# Mutating a nanobody against a Rhizobium STAS domain protein

The target is a STAS domain-containing protein from an unclassified Rhizobium.

Target sequence: MSGKAMKKLSLEKILDLNEASALHGKLMSMRGSDLAIDGSAVERCGALCIQVLMSASKTWEQEKLSFKFSNISDALVKTMQLIGVNHEMMLAKESKQ

Starting nanobody: QVQLQESGGGLVQPGGSLRLSCTASESIDNFLTMGWYRQISGKERELVARIIISTGGTDYSDSVKGRFTITRDNTKNTVYLQMNSLKRGDTAVYYCNAFLFKGGRLSDIWGQGTQVTVSS

Co-folded model of the target and the binder:
């Protein structure tokens, strides 16, 4: 944390397929700083946007920077749990191939 | 590696109360949810109660609404399940769960489970 500015990203209300590229670009523009994600406004989120967030989380971890949710809507949590279970199943199948 | 330590299970009579505790091995401030699931013998594990760490919002299964209360104490990295008006049908192994981002993955972390037995 010392010497690095914290950045904040507020997620949009709707994060479906069409929003994935813009979300990715926004996250990439914020690399190099600790990042707090405000997910309180999210009403709907698709699997591709979840994958974008997961990939960003890994990038921040590899760069030894903080990536965390400062707030998260009930709808977003429930969607992440559903999609996260399916994602884990997909990863397990791929590693066995 | 997040680890979860459960306590508070035991034997209780119908109508009695128990309080389960679950302490995480690190700060829970950035967890997405914590909660309790149970496995009744011969059945699949089912959600009992869940709390969203950032907001404090709660979700309960219909079978425990009005009887069980989940709370959190972020300063102790602990969630609690207050179980009142216990019934024989609440007999199960109760598992603490944490759901979080870790290493670019969405992960469930589980405790070892604690037995709750409601019997006269």
């Amino acid at each position: 944390m010392s010497g690095k500015a914290m950045k904040k990203l507020s997620l949009e209300k709707i994060l479906d397929l069409n929003e994935a590229s813009a979300l990715h670009g926004k996250l990439m523009s914020m690399r190099g700083s600790d990042l707090a994600i405000d997910g309180s406004a999210v009403e709907r989120c698709g699997a591709l946007c979840i994958q974008v967030l997961m990939s960003a989380s890994k990038t921040w971890e590899q760069e030894k920077l903080s990536f965390k949710f400062s707030n998260i809507s009930d709808a977003l949590v429930k969607t992440m749990q559903l999609i996260g279970v399916n994602h884990e199943m997909m990863l397990a199948k791929e590693s066995k191939q | 590696q997040v680890q979860l330590q459960e306590s508070g299970g035991g034997l209780v009579q119908p109508g009695g109360s128990l309080r389960l505790s679950c302490t995480a091995s690190e700060s829970i401030d950035n967890f997405l949810t914590m909660g309790w699931y149970r496995q009744i013998s011969g059945k699949e594990r089912e959600l009992v109660a869940r709390i969203i760490i950032s907001t404090g919002g709660t979700d309960y299964s219909d079978s425990v609404k009005g009887r069980f209360t989940i709370t959190r104490d972020n300063t102790k990295n602990t969630v609690y399940l207050q179980m009142n008006s216990l019934k024989r049908g609440d007999t199960a192994v109760y598992y603490c769960n944490a759901f979080l981002f870790k290493g670019g993955r969405l992960s469930d972390i589980w405790g070892q489970g604690t037995q709750v037995t409601v019997s006269s």

Both chains are numbered sequentially, without an antibody numbering scheme. The site combines helical surfaces, bearing the target's Met54, Met80 and Gln81, with a strand around its Phe69. All structures and binding effects here are computed and would need experimental confirmation.

Each design mutates the reference, meaning the best binder so far, and is compared with it.

## Asparagine in place of Asp108

In the Asn108 variant, predicted recognition of the target is essentially intact, and the reference stays. Asp108, in the binder's CDR3, has no steady contact. Asparagine grazes the target's Glu88, while the binder's Arg105 loses its salt bridge to that residue.

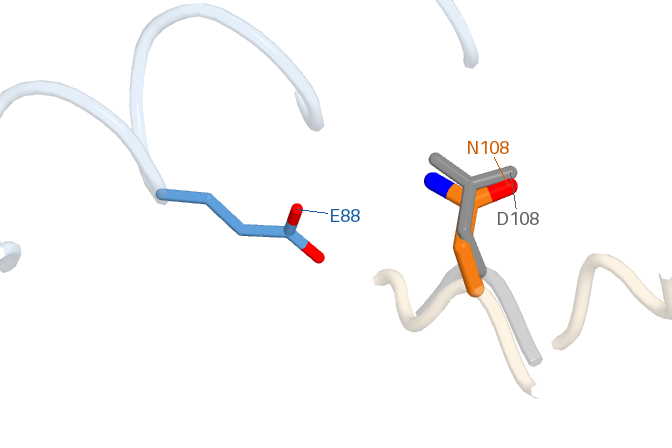
Asparagine in place of Asp108 near target Glu88, with the old side chain gray, the new orange and target residues blue. These views use one predicted model apiece and draw its polar contacts as dashes; the text follows the consensus of the predictions, so the two can differ.

## Aspartate in place of Thr55

Owing to aspartate at CDR2 position 55, the modelled complex weakens sharply. Threonine lightly touches the target's Asn71 and Ile72, whereas the variant has no reliable pose. Such slight contact does not explain the loss.

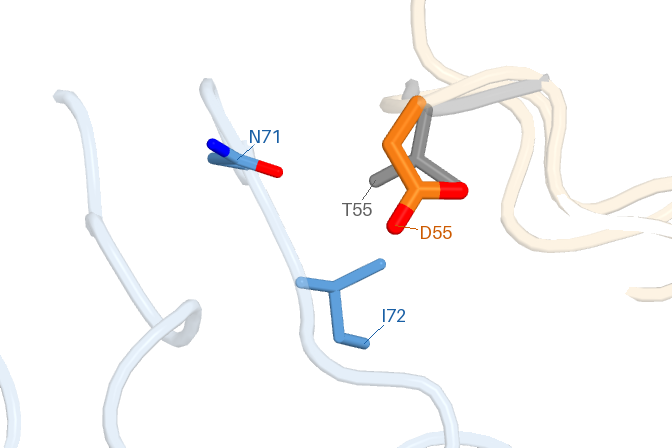
Aspartate in place of Thr55, overlaid on the reference pose near target Asn71 and Ile72.

## Arginine, asparagine and asparagine in place of Lys102, Gly103 and Asp108

Together, these CDR3 mutations increase predicted affinity, and all enter the reference. Position 102 shifts its light touch from the target's Glu61 to Ser57, and position 103 trades a backbone hydrogen bond to Glu61 for packing. Asn108 behaves as before. The binder's Gly104 gains a backbone hydrogen bond to target Ser57, and its Leu106 reaches target Ile83. No single mutation can take the credit.

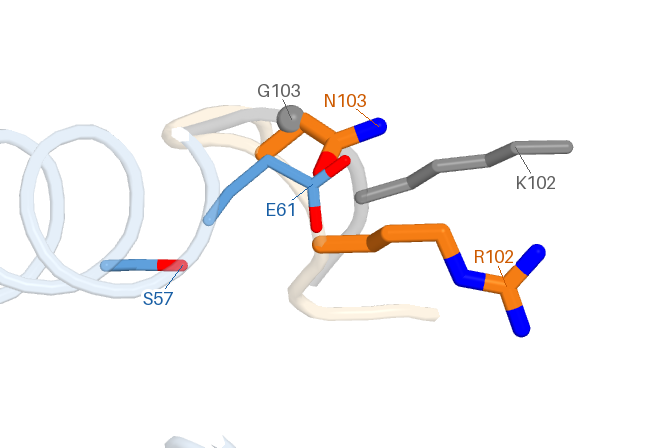
Asparagine in place of Gly103 and arginine in place of Lys102, with target Ser57 and Glu61.

## Aspartate in place of Asn103

With Asp103, predicted recognition is about the same, so asparagine stays. Both side chains rest against the target's Glu61. Aspartate brings like charges together, apparently at little cost.

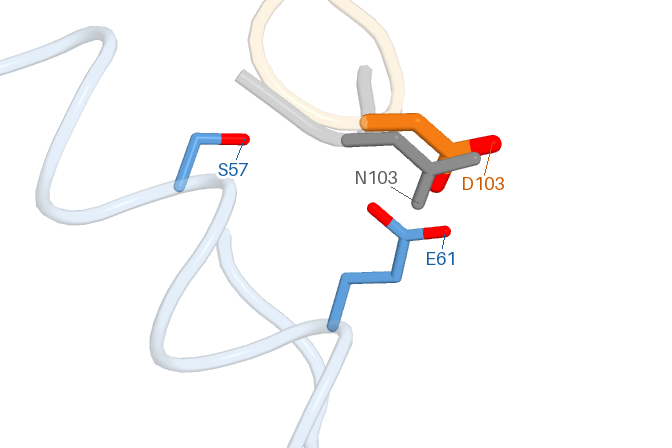
Aspartate in place of Asn103, with target Ser57 and Glu61.

## Lysine in place of Phe99

Lysine at CDR3 position 99 greatly weakens the predicted complex. Phenylalanine lies against the target's Met80 and Gln81, while the variant finds no dependable pose. A flexible, charged chain is probably a poor substitute for a broad nonpolar ring.

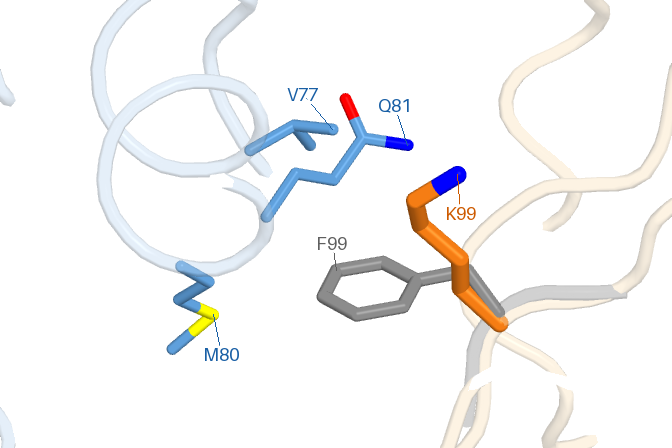
Lysine in place of Phe99, overlaid on the reference pose near target Val77, Met80 and Gln81.

## Glutamine in place of Arg50

Within the binder's CDR2, glutamine at position 50 increases predicted affinity and joins the reference. Arginine hydrogen-bonds to the target's Gln81 but sits near its positive Lys78. Glutamine keeps the bond without the charge, and the binder's Asp59 gains a salt bridge to Lys78. Relief of repulsion is a likely explanation.

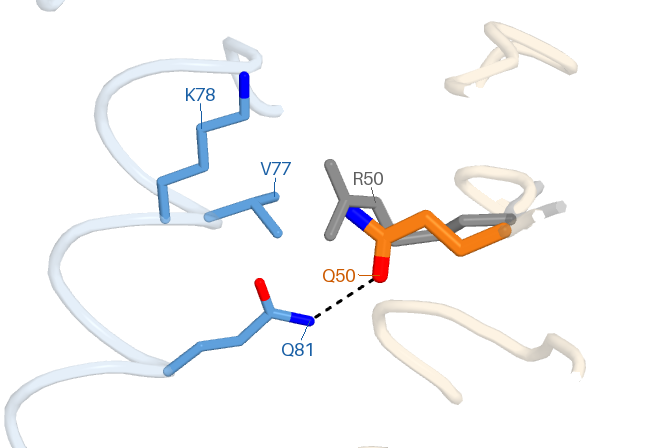
Glutamine in place of Arg50, with target Val77, Lys78 and Gln81.

## Tyrosine in place of Gly104

In the Tyr104 variant, predicted recognition is far poorer. Tyrosine keeps glycine's backbone bond to the target's Ser57, packs against Ser57, Lys58, Glu61 and Phe67, and hydrogen-bonds to the Leu65 backbone. However, the binder's Phe101, Asn103 and Leu106 lose packing with target Leu53, Glu61 and Ile83, respectively. The ring seems to gain its contacts by unseating the loop.

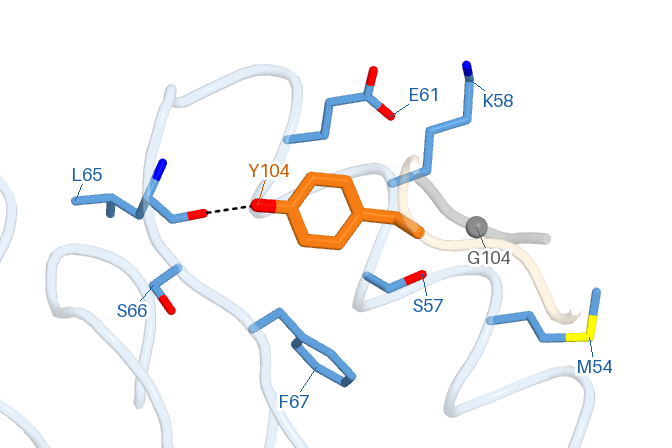
Tyrosine in place of Gly104, with target residues including Ser57, Lys58, Glu61 and Phe67.

## Glycine in place of Leu106

Owing to glycine at position 106, the modelled complex weakens. Leucine nestles against the target's Met54, Met80 and Ile83, while glycine only skims Met54, Gly84 and Glu88. CDR2 contacts rearrange, and the binder's Phe101 loses target Leu53 and Phe67. Leucine probably helps anchor CDR3.

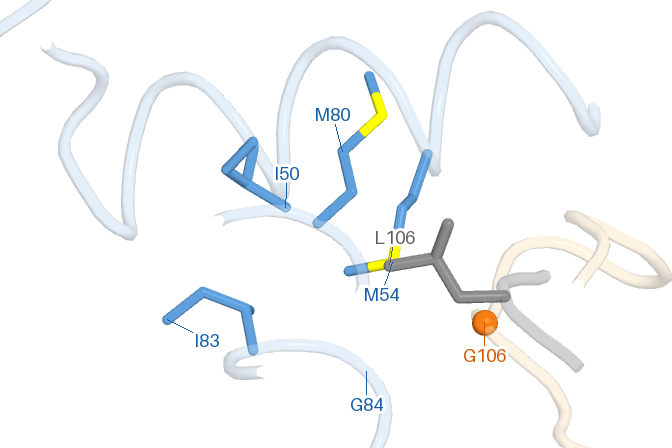
Glycine in place of Leu106, with target residues including Met54, Met80 and Ile83.

## Glutamate in place of Gln50

Glutamate at position 50 decreases predicted affinity. The hydrogen bond to the target's Gln81 survives, but the binder's Ile52 loses its packing against target Asp74 and Val77. Since glutamine outperforms both arginine and glutamate, a neutral side chain seems to suit this spot.

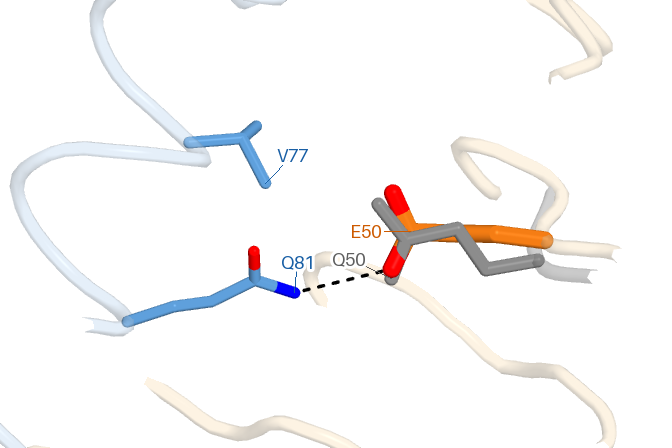
Glutamate in place of Gln50, with target Val77 and Gln81.

## Serine in place of Leu106

With Ser106, predicted recognition is much poorer. Leucine's packing gives way to glancing contact with the target's Met54, Met80 and Gly84. Like glycine, serine is probably too small to cover this nonpolar patch, and its hydroxyl is ill suited to it.

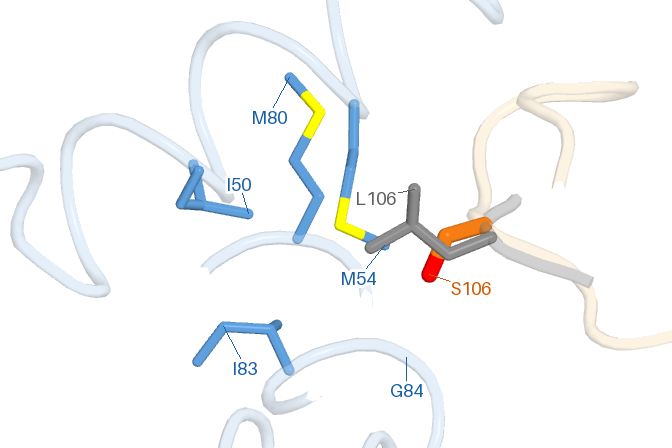
Serine in place of Leu106, with target residues including Met54, Met80 and Ile83.

## Tyrosine in place of Thr55

Tyrosine at position 55 severely weakens the predicted complex. Threonine only brushes the target's Asn71, yet replacing it again leaves no reliable pose. It may support the shape of CDR2, though the contacts cannot show this.

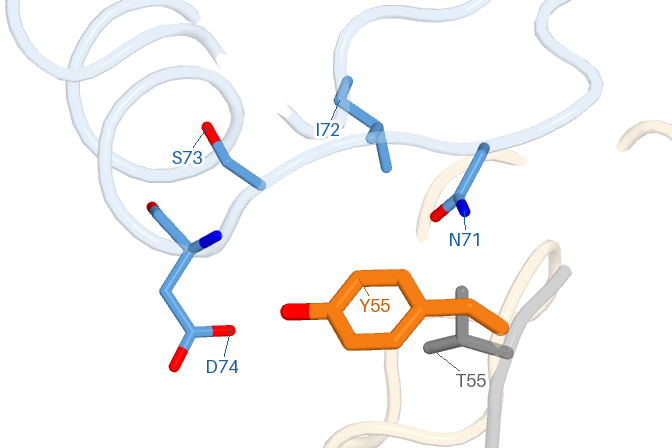
Tyrosine in place of Thr55, overlaid on the reference pose near target residues Asn71 to Asp74.

## Isoleucine in place of Phe99

Within the binder, isoleucine at position 99 greatly decreases predicted affinity. It retains packing against the target's Gln81 but loses Met80, and the binder's Gln50, Ile52 and Asp59 lose contacts too. Being hydrophobic is apparently insufficient, and the ring's reach probably matters.

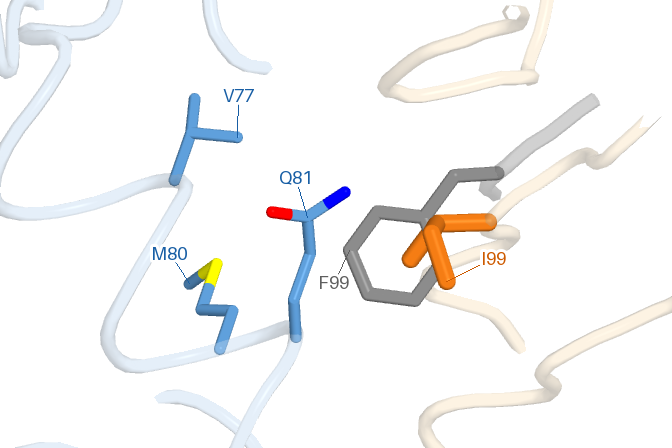
Isoleucine in place of Phe99, with target Val77, Met80 and Gln81.

## Glycine in place of Asp59

In the Gly59 variant, predicted recognition is far poorer, with no trustworthy pose. Glycine removes the salt bridge to the target's Lys78 and may also loosen the binder's backbone.

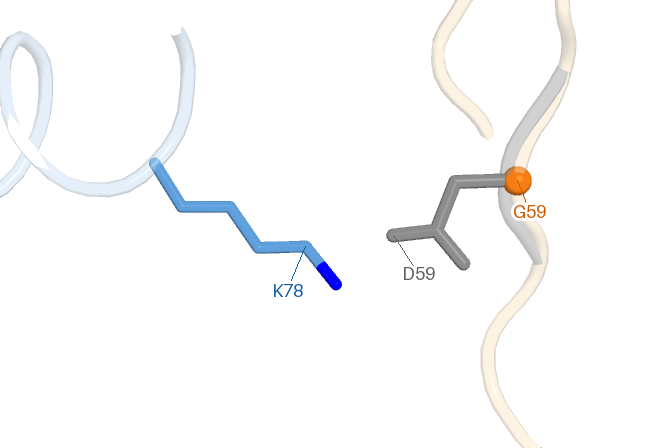
Glycine in place of Asp59, overlaid on the reference pose near target Lys78.

## Tyrosine in place of Asp59

Owing to tyrosine at position 59, the modelled complex weakens. The salt bridge to the target's Lys78 goes, and the ring finds no lasting contact. Both replacements suggest that an acid is useful here.

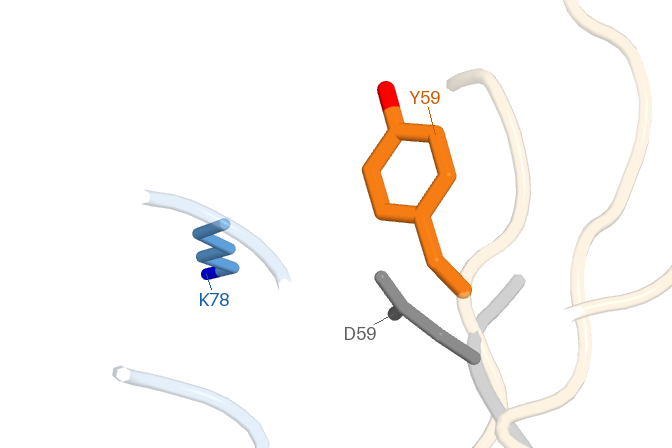
Tyrosine in place of Asp59, with target Lys78.

## Histidine, arginine and methionine in place of Leu32, Asn103 and Gly104

These mutations together sharply decrease predicted affinity, and no reliable pose emerges. In the reference, the three positions contact the target's Phe69, Glu61 and Ser57, respectively. Bulk at position 104 is a suspect, given the tyrosine result, but the effects cannot be separated.

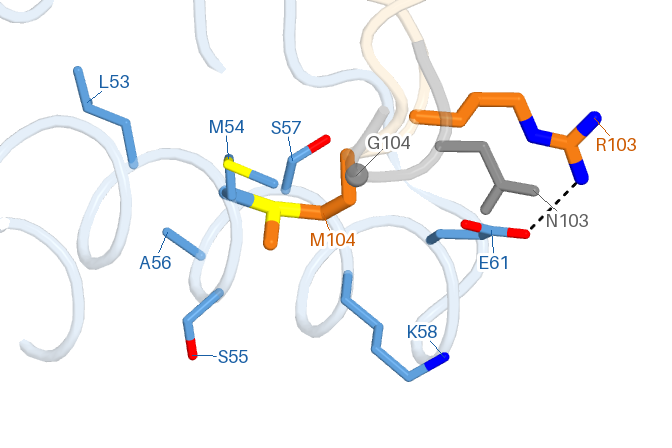
Methionine in place of Gly104 and arginine in place of Asn103, with target residues including Ser57 and Glu61.

## Isoleucine in place of Leu32

In the Ile32 variant, predicted recognition is far better, making this the new reference. In CDR1, leucine leans on the target's Phe69, whereas isoleucine lightly touches Ile72, Val77 and Met80. The binder's Thr55 now packs against target Asn71, and its Asn103 swaps packing on target Glu61 for a backbone hydrogen bond. Binder Ile52 loses target Asp74, and the Asp59 salt bridge disappears. Earlier branching in the side chain may reseat the loops, but the contacts do not fully explain the gain.

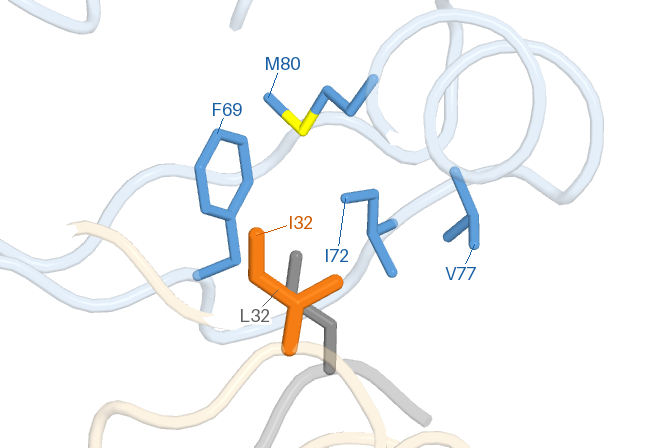
Isoleucine in place of Leu32, with target Phe69, Ile72, Val77 and Met80.

## Aspartate in place of Asn108

Restoring aspartate at position 108 greatly weakens the predicted complex, leaving no dependable pose. By now, Asn108 packs against the target's Glu88 and hydrogen-bonds to it through both backbone and side chain. Aspartate cannot donate the side-chain bond and would repel glutamate. The opposite swap probably mattered little at first because the residues were barely in contact.

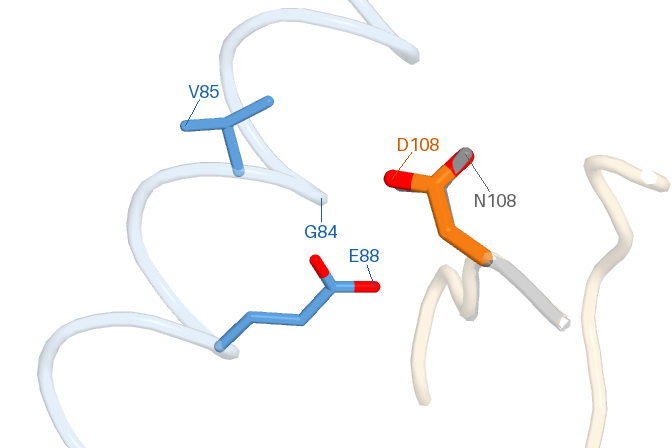
Aspartate in place of Asn108, overlaid on the reference pose near target Gly84, Val85 and Glu88.

## Valine in place of Ile52

Valine at CDR2 position 52 hardly alters predicted affinity, and isoleucine stays. Packing against the target's Ile72 and Val77 fades to a light touch, so a slightly shorter nonpolar side chain seems tolerable.

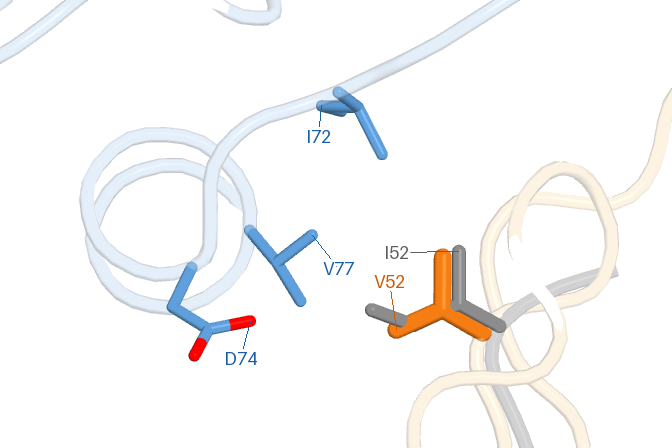
Valine in place of Ile52, with target Ile72, Asp74 and Val77.

## Glycine, threonine and aspartate in place of Asn103, Ser107 and Asn108

In this variant, predicted recognition is far poorer, without a reliable pose. In the reference, Asn103 bonds to the target's Glu61, Ser107 grazes its Glu88, and Asn108 engages Glu88 closely. Asp108 alone causes a large loss, so the other mutations cannot be judged.

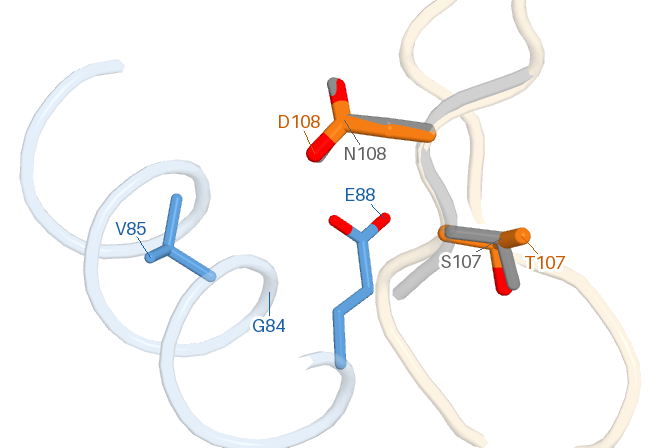
Aspartate in place of Asn108 and threonine in place of Ser107, overlaid on the reference pose near target Gly84, Val85 and Glu88.

## What the target wants from a binder

The best design carries Ile32, Gln50, Arg102, Asn103 and Asn108. It is predicted to bind far better than the starting nanobody, with a confidently modelled interface.

Final sequence: QVQLQESGGGLVQPGGSLRLSCTASESIDNFITMGWYRQISGKERELVAQIIISTGGTDYSDSVKGRFTITRDNTKNTVYLQMNSLKRGDTAVYYCNAFLFRNGRLSNIWGQGTQVTVSS

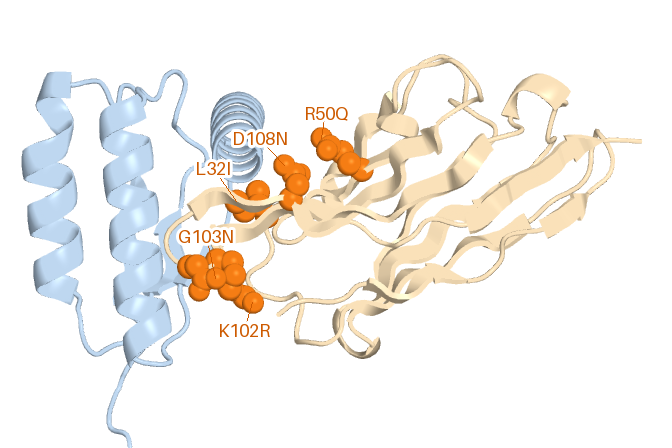
The final complex, with the target pale blue, the binder pale orange and side chains that differ from the start as orange spheres.

The predictions favor a nonpolar CDR3 core: an aromatic ring at binder position 99 against target Met80 and Gln81, and leucine at 106 against target Met54 and Met80. The binder's Phe101, never mutated, spans the target's Leu53, Met54, Phe67, Phe69 and Met80. Isoleucine is preferred to leucine at binder position 32, while isoleucine or valine serves at 52.

Around this core, they favor neutral amides, with the binder's Gln50 bonding to target Gln81 and its Asn108 to target Glu88. They also favor keeping the binder's Thr55, Gly104 and Asp59, although the best design lacks the Asp59 salt bridge. They argue against charge at binder position 50, an acid at 108 once it meets target Glu88, bulk at 104, and small side chains at 106.